User: The target is the probable endolytic peptidoglycan transglycosylase RlpA from the Bacteroidota/Chlorobiota group.

Target sequence: MKKFWIFIFFSCFLTCFSQIDPSKTETGTASFYAKKFEGRKCSSGQRFHHDSLTAAHKTLKFGTKVKVINIKNDSVVFVTVNDRLPKSSKRKIDLTMRAAKQLNFVKSGLTKVRIEVLKDSLP

Starting binder: DDEDDEEFFDRIDGEFQDDEFLDEYIEAMDSENIEDEDDRYRAMYRFLRRRFGMSRRRFRRFYRRLFR

Structure prediction before any mutation:
């Protein structure tokens, strides 16, 4: 008499890996701050300046340096995270006007970027 | 009737995450004569009105949400 063993394969779906790793790469939509934010206080306590190379991010520690690549045209900028982006936002990063000009997307106001965390200078 | 402003804006935000839609948007904006923020505002309104029938009142709220 043959016995059939029904093994319930048991797989734990771990879909929350991203939070554990200060990931080297993230892809998503970028925008930039409106002019009216000049001089306002960032979440880090620093003042916001459009002429700086800084950014808002949902989770990266303040002081983290990132390379931002505009996927649509391959332009690049380096920015420091000093502000927070709401978790509900669909964007991954908000940039100063100077950074957006260097990435050449001020005309559209939005682009797709790749964000690479610089490995040797994490604060 | 049905879809409040936040649900509508979330749907539009979702469209901007789609690569093909984003390319369509960027092409449309690149075809416009945009020299300042007012030009970008009007060009984006024309695009979203054409694409989704967005009213000017909803667009004003959406734009402020999108560009902090």
């Amino acid at each position: 008499m043959k016995k059939f063993w029904i093994f319930i394969f048991f797989s734990c779906f771990l879909t929350c890996f991203s939070q554990i790793d200060p990931s080297k790469t993230e892809t998503g939509t970028a925008s930039f701050y409106a002019k009216k934010f000049e001089g306002r206080k960032c979440s880090s306590g620093q003042r916001f300046h459009h002429d700086s190379l800084t950014a808002a991010h949902k989770t990266l520690k303040f002081g983290t340096k990132v390379k931002v690549i505009n996927i649509k045209n391959d332009s690049v900028v380096f920015v420091t995270v000093n502000d927070r982006l709401p978790k509900s936002s669909k964007r991954k990063i908000d940039l100063t006007m100077r950074a957006a000009k260097q990435l050449n997307f001020v005309k559209s106001g939005l682009t797709k970027v790749r964000i690479e965390v610089l490995k040797d200078s994490l604060p | 009737d049905d879809e409040d402003d936040e649900e509508f804006f979330d749907r539009i935000d979702g469209e901007f995450q789609d690569d093909e839609f984003l390319d369509e948007y960027i092409e449309a904006m690149d075809s416009e004569n945009i020299e300042d923020e007012d030009d970008r505002y009007r060009a984006m309104y024309r695009f979203l009105r054409r694409r989704f029938g967005m009213s000017r009142r909803r667009f004003r709220r959406f734009y402020r949400r999108l560009f902090r």

Reply: All structures and effects on binding here are computed predictions, untested by experiment.

User: What does F16W+D19Y+L66N do? Binder F16 and L66 touch target L110, L66's backbone hydrogen-bonds to target R91, and D19 forms a salt bridge with target K112.

Reply: The variant ranks lower. W16 still meets L110, but N66 keeps only the backbone bond, and Y19 rests against target I71 and K112 without the salt bridge. Losing a charge pair or a hydrophobic contact could each contribute.

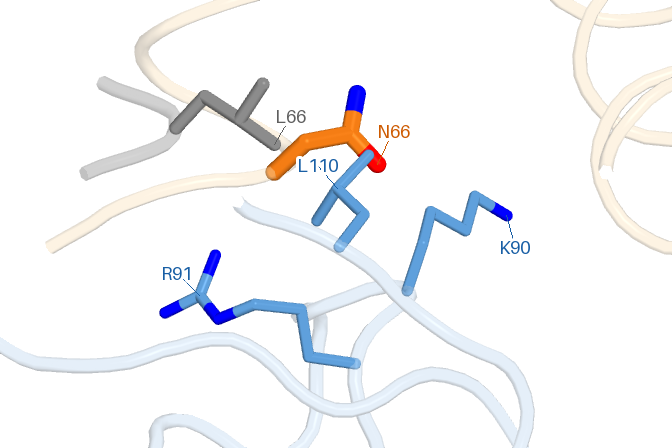
L66N near target K90, R91 and L110, with the old side chain gray, the new one orange and target residues blue. These views use one predicted model apiece and draw its polar contacts as dashes; the discussion ignores those that don't recur across predictions.

User: And G14D+E32S+D36N? Of these, only E32 engages the target, through a backbone hydrogen bond to K107.

Reply: Predicted affinity is essentially unchanged, so the start remains the template. S32 keeps that bond, which needs no particular side chain, and N36 makes no lasting contact. D14 gains a salt bridge to target K90, with no net benefit.

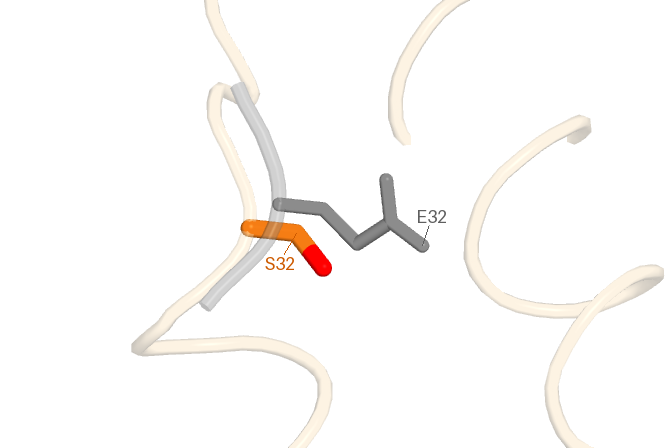
E32S, with no target residue near enough to draw.

User: What about R40H+L66D+F67Q? R40 touches target F32 and hydrogen-bonds to V106's backbone, L66 meets L110, and F67 lies against S31, G109 and L110.

Reply: The modelled interface deteriorates sharply. H40 bonds to target S108's backbone instead, D66 pairs with R91, and Q67 only grazes K36. The new polar contacts probably cannot replace the packing around L110, though the changes aren't separable.

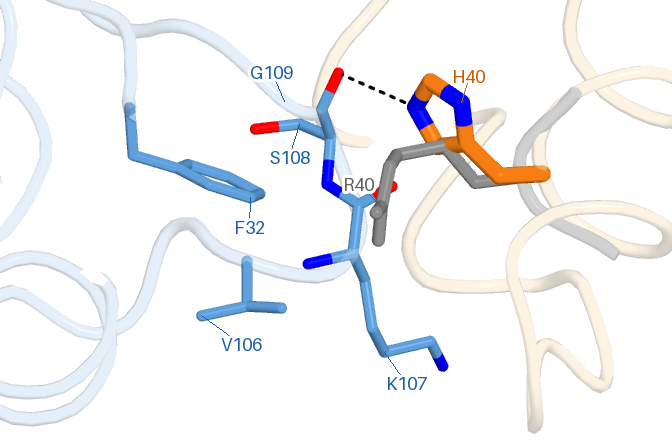
R40H beside target F32 and V106 through G109.

User: How does R40L fare alone, replacing the arginine that reaches target F32 and V106?

Reply: It ranks lower. L40 touches target S108 instead, while binder E32 loses its bond to K107 and binder R68 its salt bridge to D94. Leucine likely lacks the necessary reach and hydrogen-bonding tip.

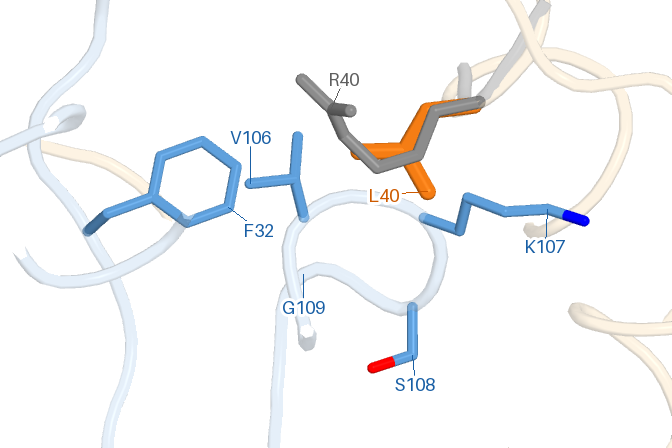
R40L with target F32, V106, K107, S108 and G109.

User: What if D19Y is made by itself, at the salt bridge to target K112?

Reply: Predicted affinity decreases steeply, and the binder has no reliable placement. An acid plausibly suits this lysine better than a neutral ring does. Why the earlier combination containing D19Y suffers less is unclear.

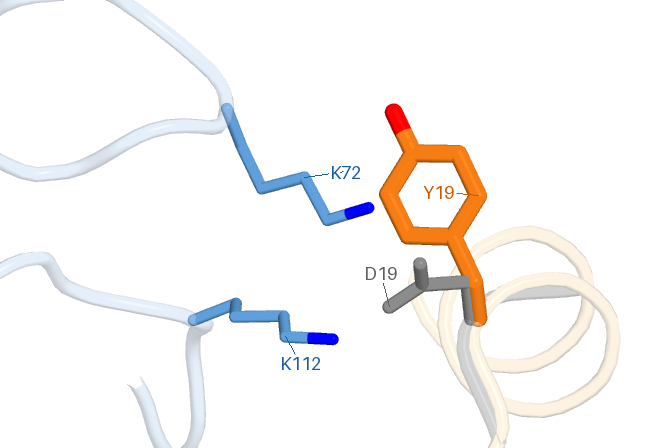
D19Y near target K72 and K112, overlaid on the template's pose.

User: Consider D1S+D30N+L66I. D1 has no stable target contact, D30's backbone bonds to K107, and L66 engages R91 and L110.

Reply: The modelled interface improves, and this becomes the template. S1 stays unengaged, while N30 and I66 keep their predecessors' contacts. Isoleucine's shape might fit L110 better, but the contacts neither explain the gain nor single out a change.

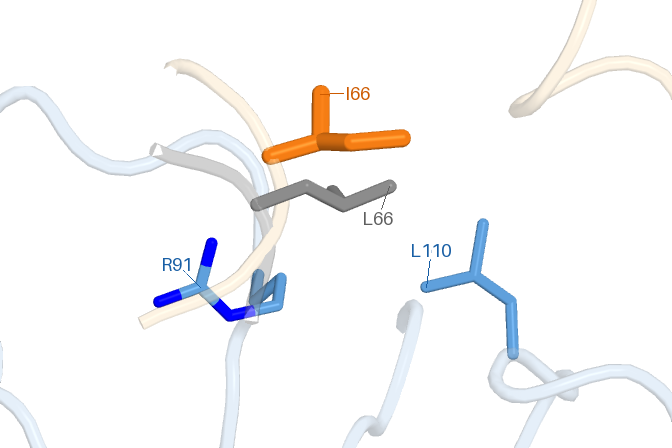
L66I next to target R91 and L110.

User: I26, in the second helix, rests against target K72. What happens with I26Y?

Reply: That variant ranks far lower. Y26 touches target K72 and S108 and hydrogen-bonds to N73 and N104's backbone, but binder D23 stops packing against K72. The ring may be too bulky here, despite its added bonds.

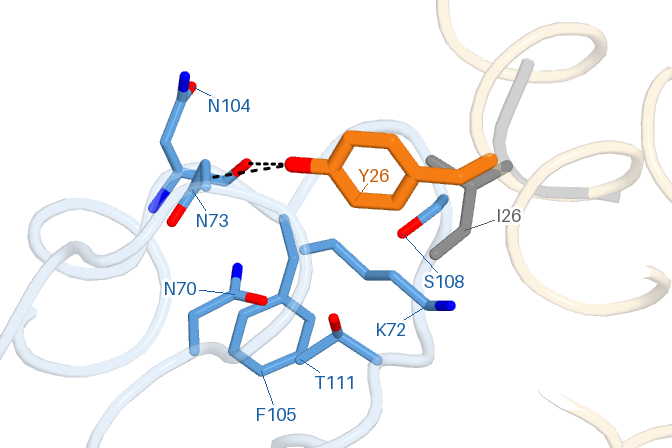
I26Y among target K72, N73, N104 and S108.

User: And D13S, where the first helix touches target K90?

Reply: The ranking holds steady, and the template stays. S13 also touches K90, suggesting that this contact doesn't depend on a negative charge.

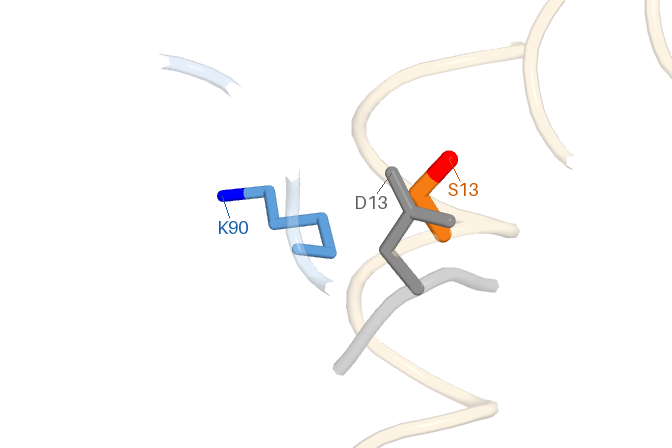
D13S beside target K90.

User: What comes of M29N+R65N+I66L? M29 contacts target S108, R65 sits near the similarly charged K90, and I66 engages R91 and L110.

Reply: A large decrease in predicted affinity. N29 still meets S108, N65 disengages, and L66 keeps its backbone bond but misses L110. Binder L22 and D23 also stop packing against target K72. Poorer packing may outweigh any relief from charge repulsion.

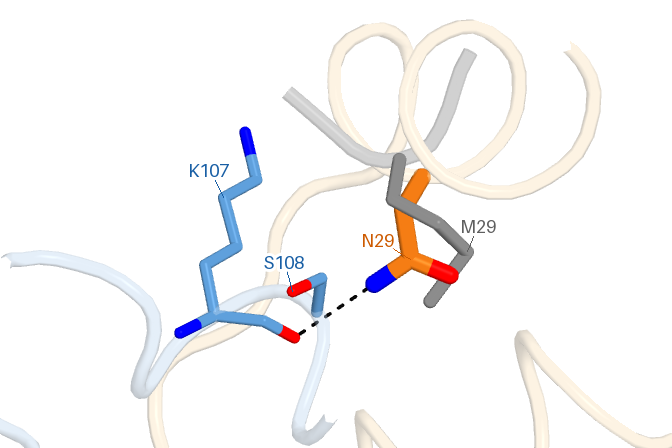
M29N near target K107 and S108.

User: How about D10S+L22M+N30Q? D10 skims target K90, L22 sits against K72, T111 and K112, and N30's backbone bonds to K107.

Reply: The modelled interface is about as good as before, and the changes aren't kept. S10 leaves K90, while M22 and Q30 preserve the old contacts. Methionine seems an adequate hydrophobic stand-in for leucine.

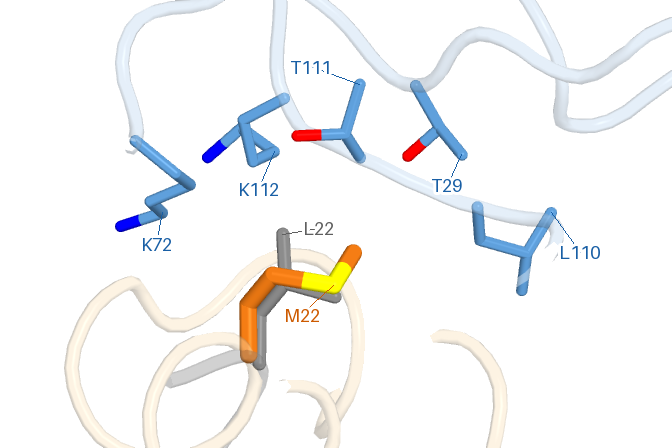
L22M with target K72, T111 and K112.

User: Loop residue I34 leans on target K107. What does I34W do?

Reply: Predicted affinity decreases substantially. W34 still touches K107, but binder R68 loses its contacts with target Y33 and its salt bridge to D83. The large ring may shift the binder enough to unseat its C-terminus.

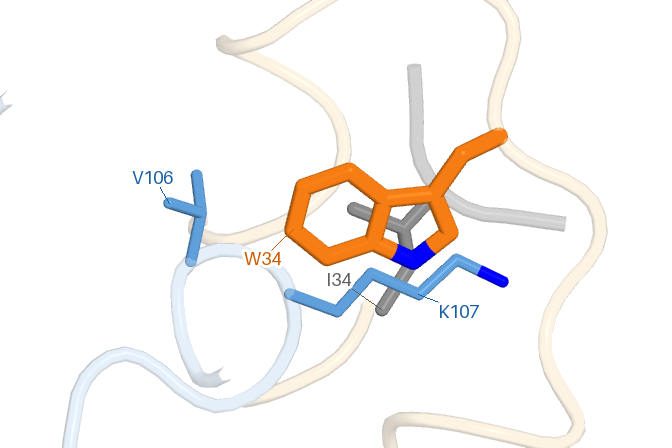
I34W beside target V106 and K107.

User: And I34P, at that same contact with target K107?

Reply: This one ranks higher and becomes the template. P34 keeps the contact, and binder N33 gains a hydrogen bond to K107 as the backbone bonds from N30 and E32 disappear. Proline's compact, rigid ring may hold the loop in a favorable shape.

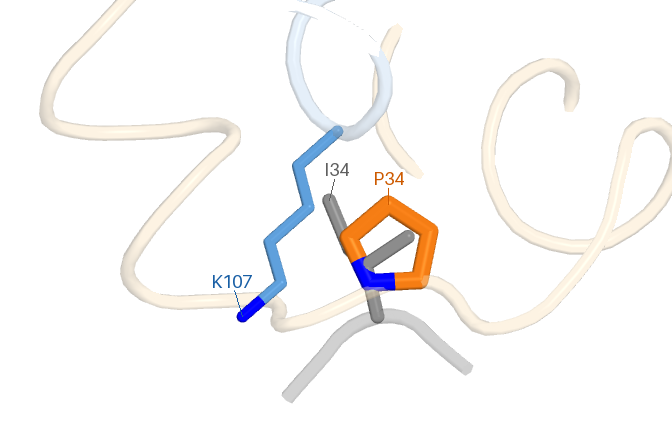
I34P against target K107.

User: What about R68Q? This terminal arginine lies near target R91, contacts Y33 and F37, forms salt bridges with D83 and D94, and hydrogen-bonds to Y33 and R84's backbone.

Reply: The modelled interface deteriorates. Q68 merely brushes F37. Shorter and neutral, glutamine probably cannot serve a pocket combining aromatic rings with acids.

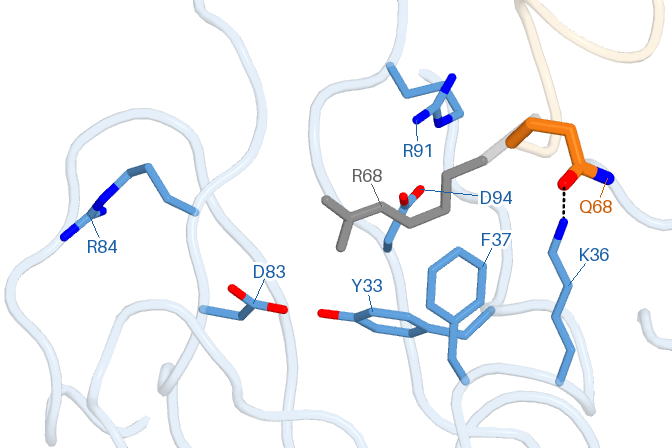
R68Q with target Y33, F37, D83, R84 and D94.

User: How does M29F+R65Y+I66F compare? The original residues sit by target S108, by K90, and by R91 and L110, respectively.

Reply: It ranks lower. F29 touches target K107 and S108, Y65 grazes S88, and F66 retains the R91 and L110 contacts. However, binder D19 loses a salt bridge to target K72, and L22 and D23 no longer pack there. Together, the rings may displace the second helix.

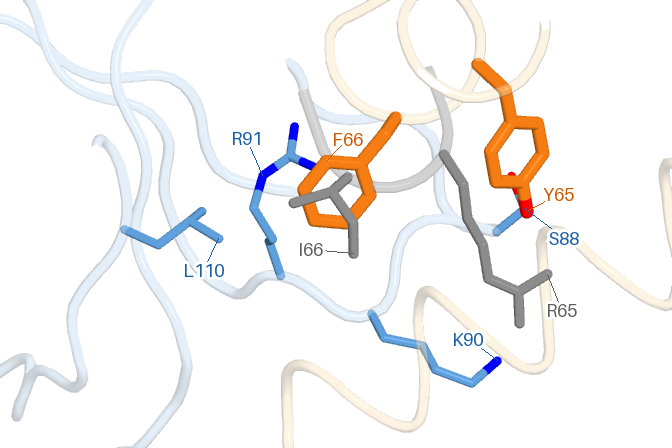
I66F and R65Y near target S88, K90, R91 and L110.

User: E37, in the third helix, touches target A34. What follows from E37K?

Reply: Predicted affinity decreases markedly. K37 finds no lasting partner, binder N33 loses its bond to target K107, and I26 leaves S108. Reversing the charge may be unfavorable near this lysine-rich surface.

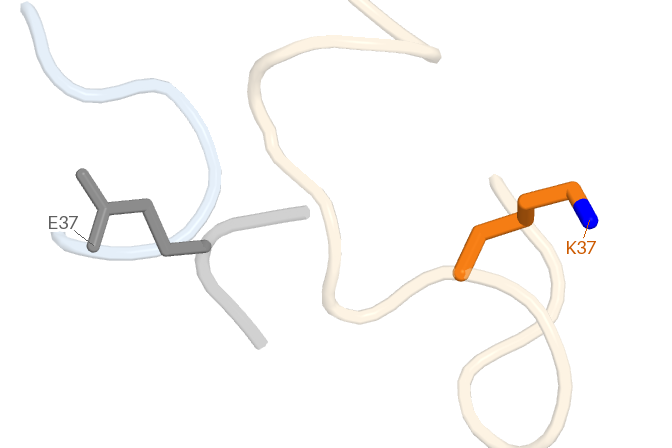
E37K, with the template overlaid on the new pose and no target residue near enough to draw.

User: And D10N+N33D+R40Q? D10 skims target K90, N33 hydrogen-bonds to K107, and R40 now lies against F32 and K107.

Reply: The variant ranks much lower, with a pose too uncertain to read contacts from. Losing R40 is a plausible cause, since every replacement tried there accompanies a decline, but the other changes may contribute.

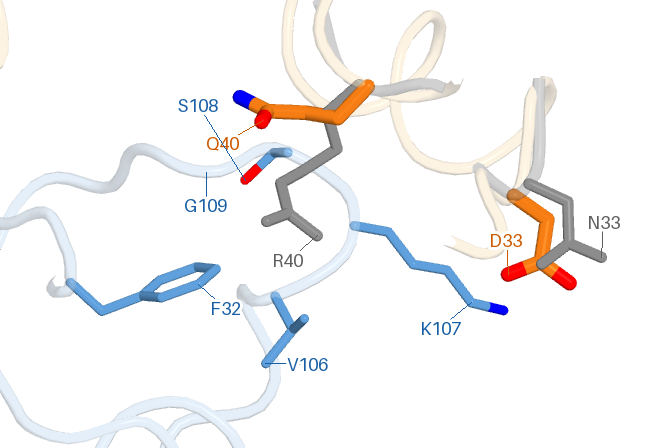
R40Q and N33D near target F32 and V106 through G109, overlaid on the template's pose.

User: Which design is best overall?

Reply: The one carrying D1S+D30N+I34P+L66I ranks far higher than the start, with a confidently predicted interface.

Final binder: SDEDDEEFFDRIDGEFQDDEFLDEYIEAMNSENPEDEDDRYRAMYRFLRRRFGMSRRRFRRFYRRIFR

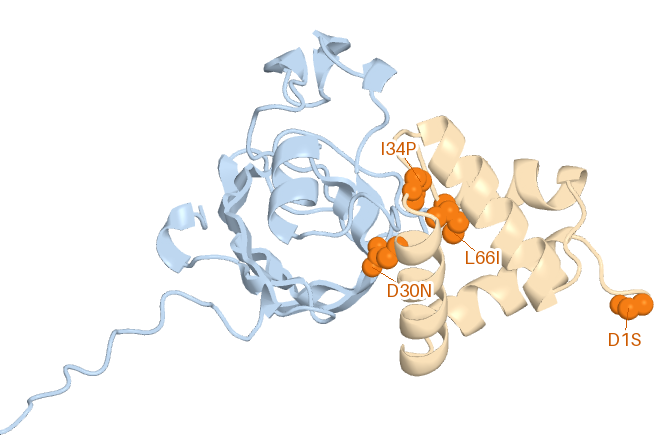
The final complex, with the target pale blue, the binder pale orange and side chains differing from the start as orange spheres.

User: What does this target want from a binder?

Reply: The predictions favor arginine at binder 68 for the pocket of target Y33, F37, D83 and D94, and at 40 for target F32 and K107. They favor acids at binder 19, facing target K72 and K112, and at 37, near target A34.

Hydrophobic binder residues F16, I66 and F67, joined by Y25, gather around target L110, although their individual contributions aren't isolated. Beside target K72, the predictions favor isoleucine at binder 26 and accept leucine or methionine at 22. At target K107, they favor a compact proline at 34, with N33 supplying a hydrogen bond. Binder 13 tolerates serine.

They disfavor bulky aromatics at binder 19, 26 and 34, lysine at 37, shorter replacements for R40 or R68 and, less certainly, polar side chains at 66 and 67. Added hydrogen bonds or salt bridges do not by themselves raise predicted affinity.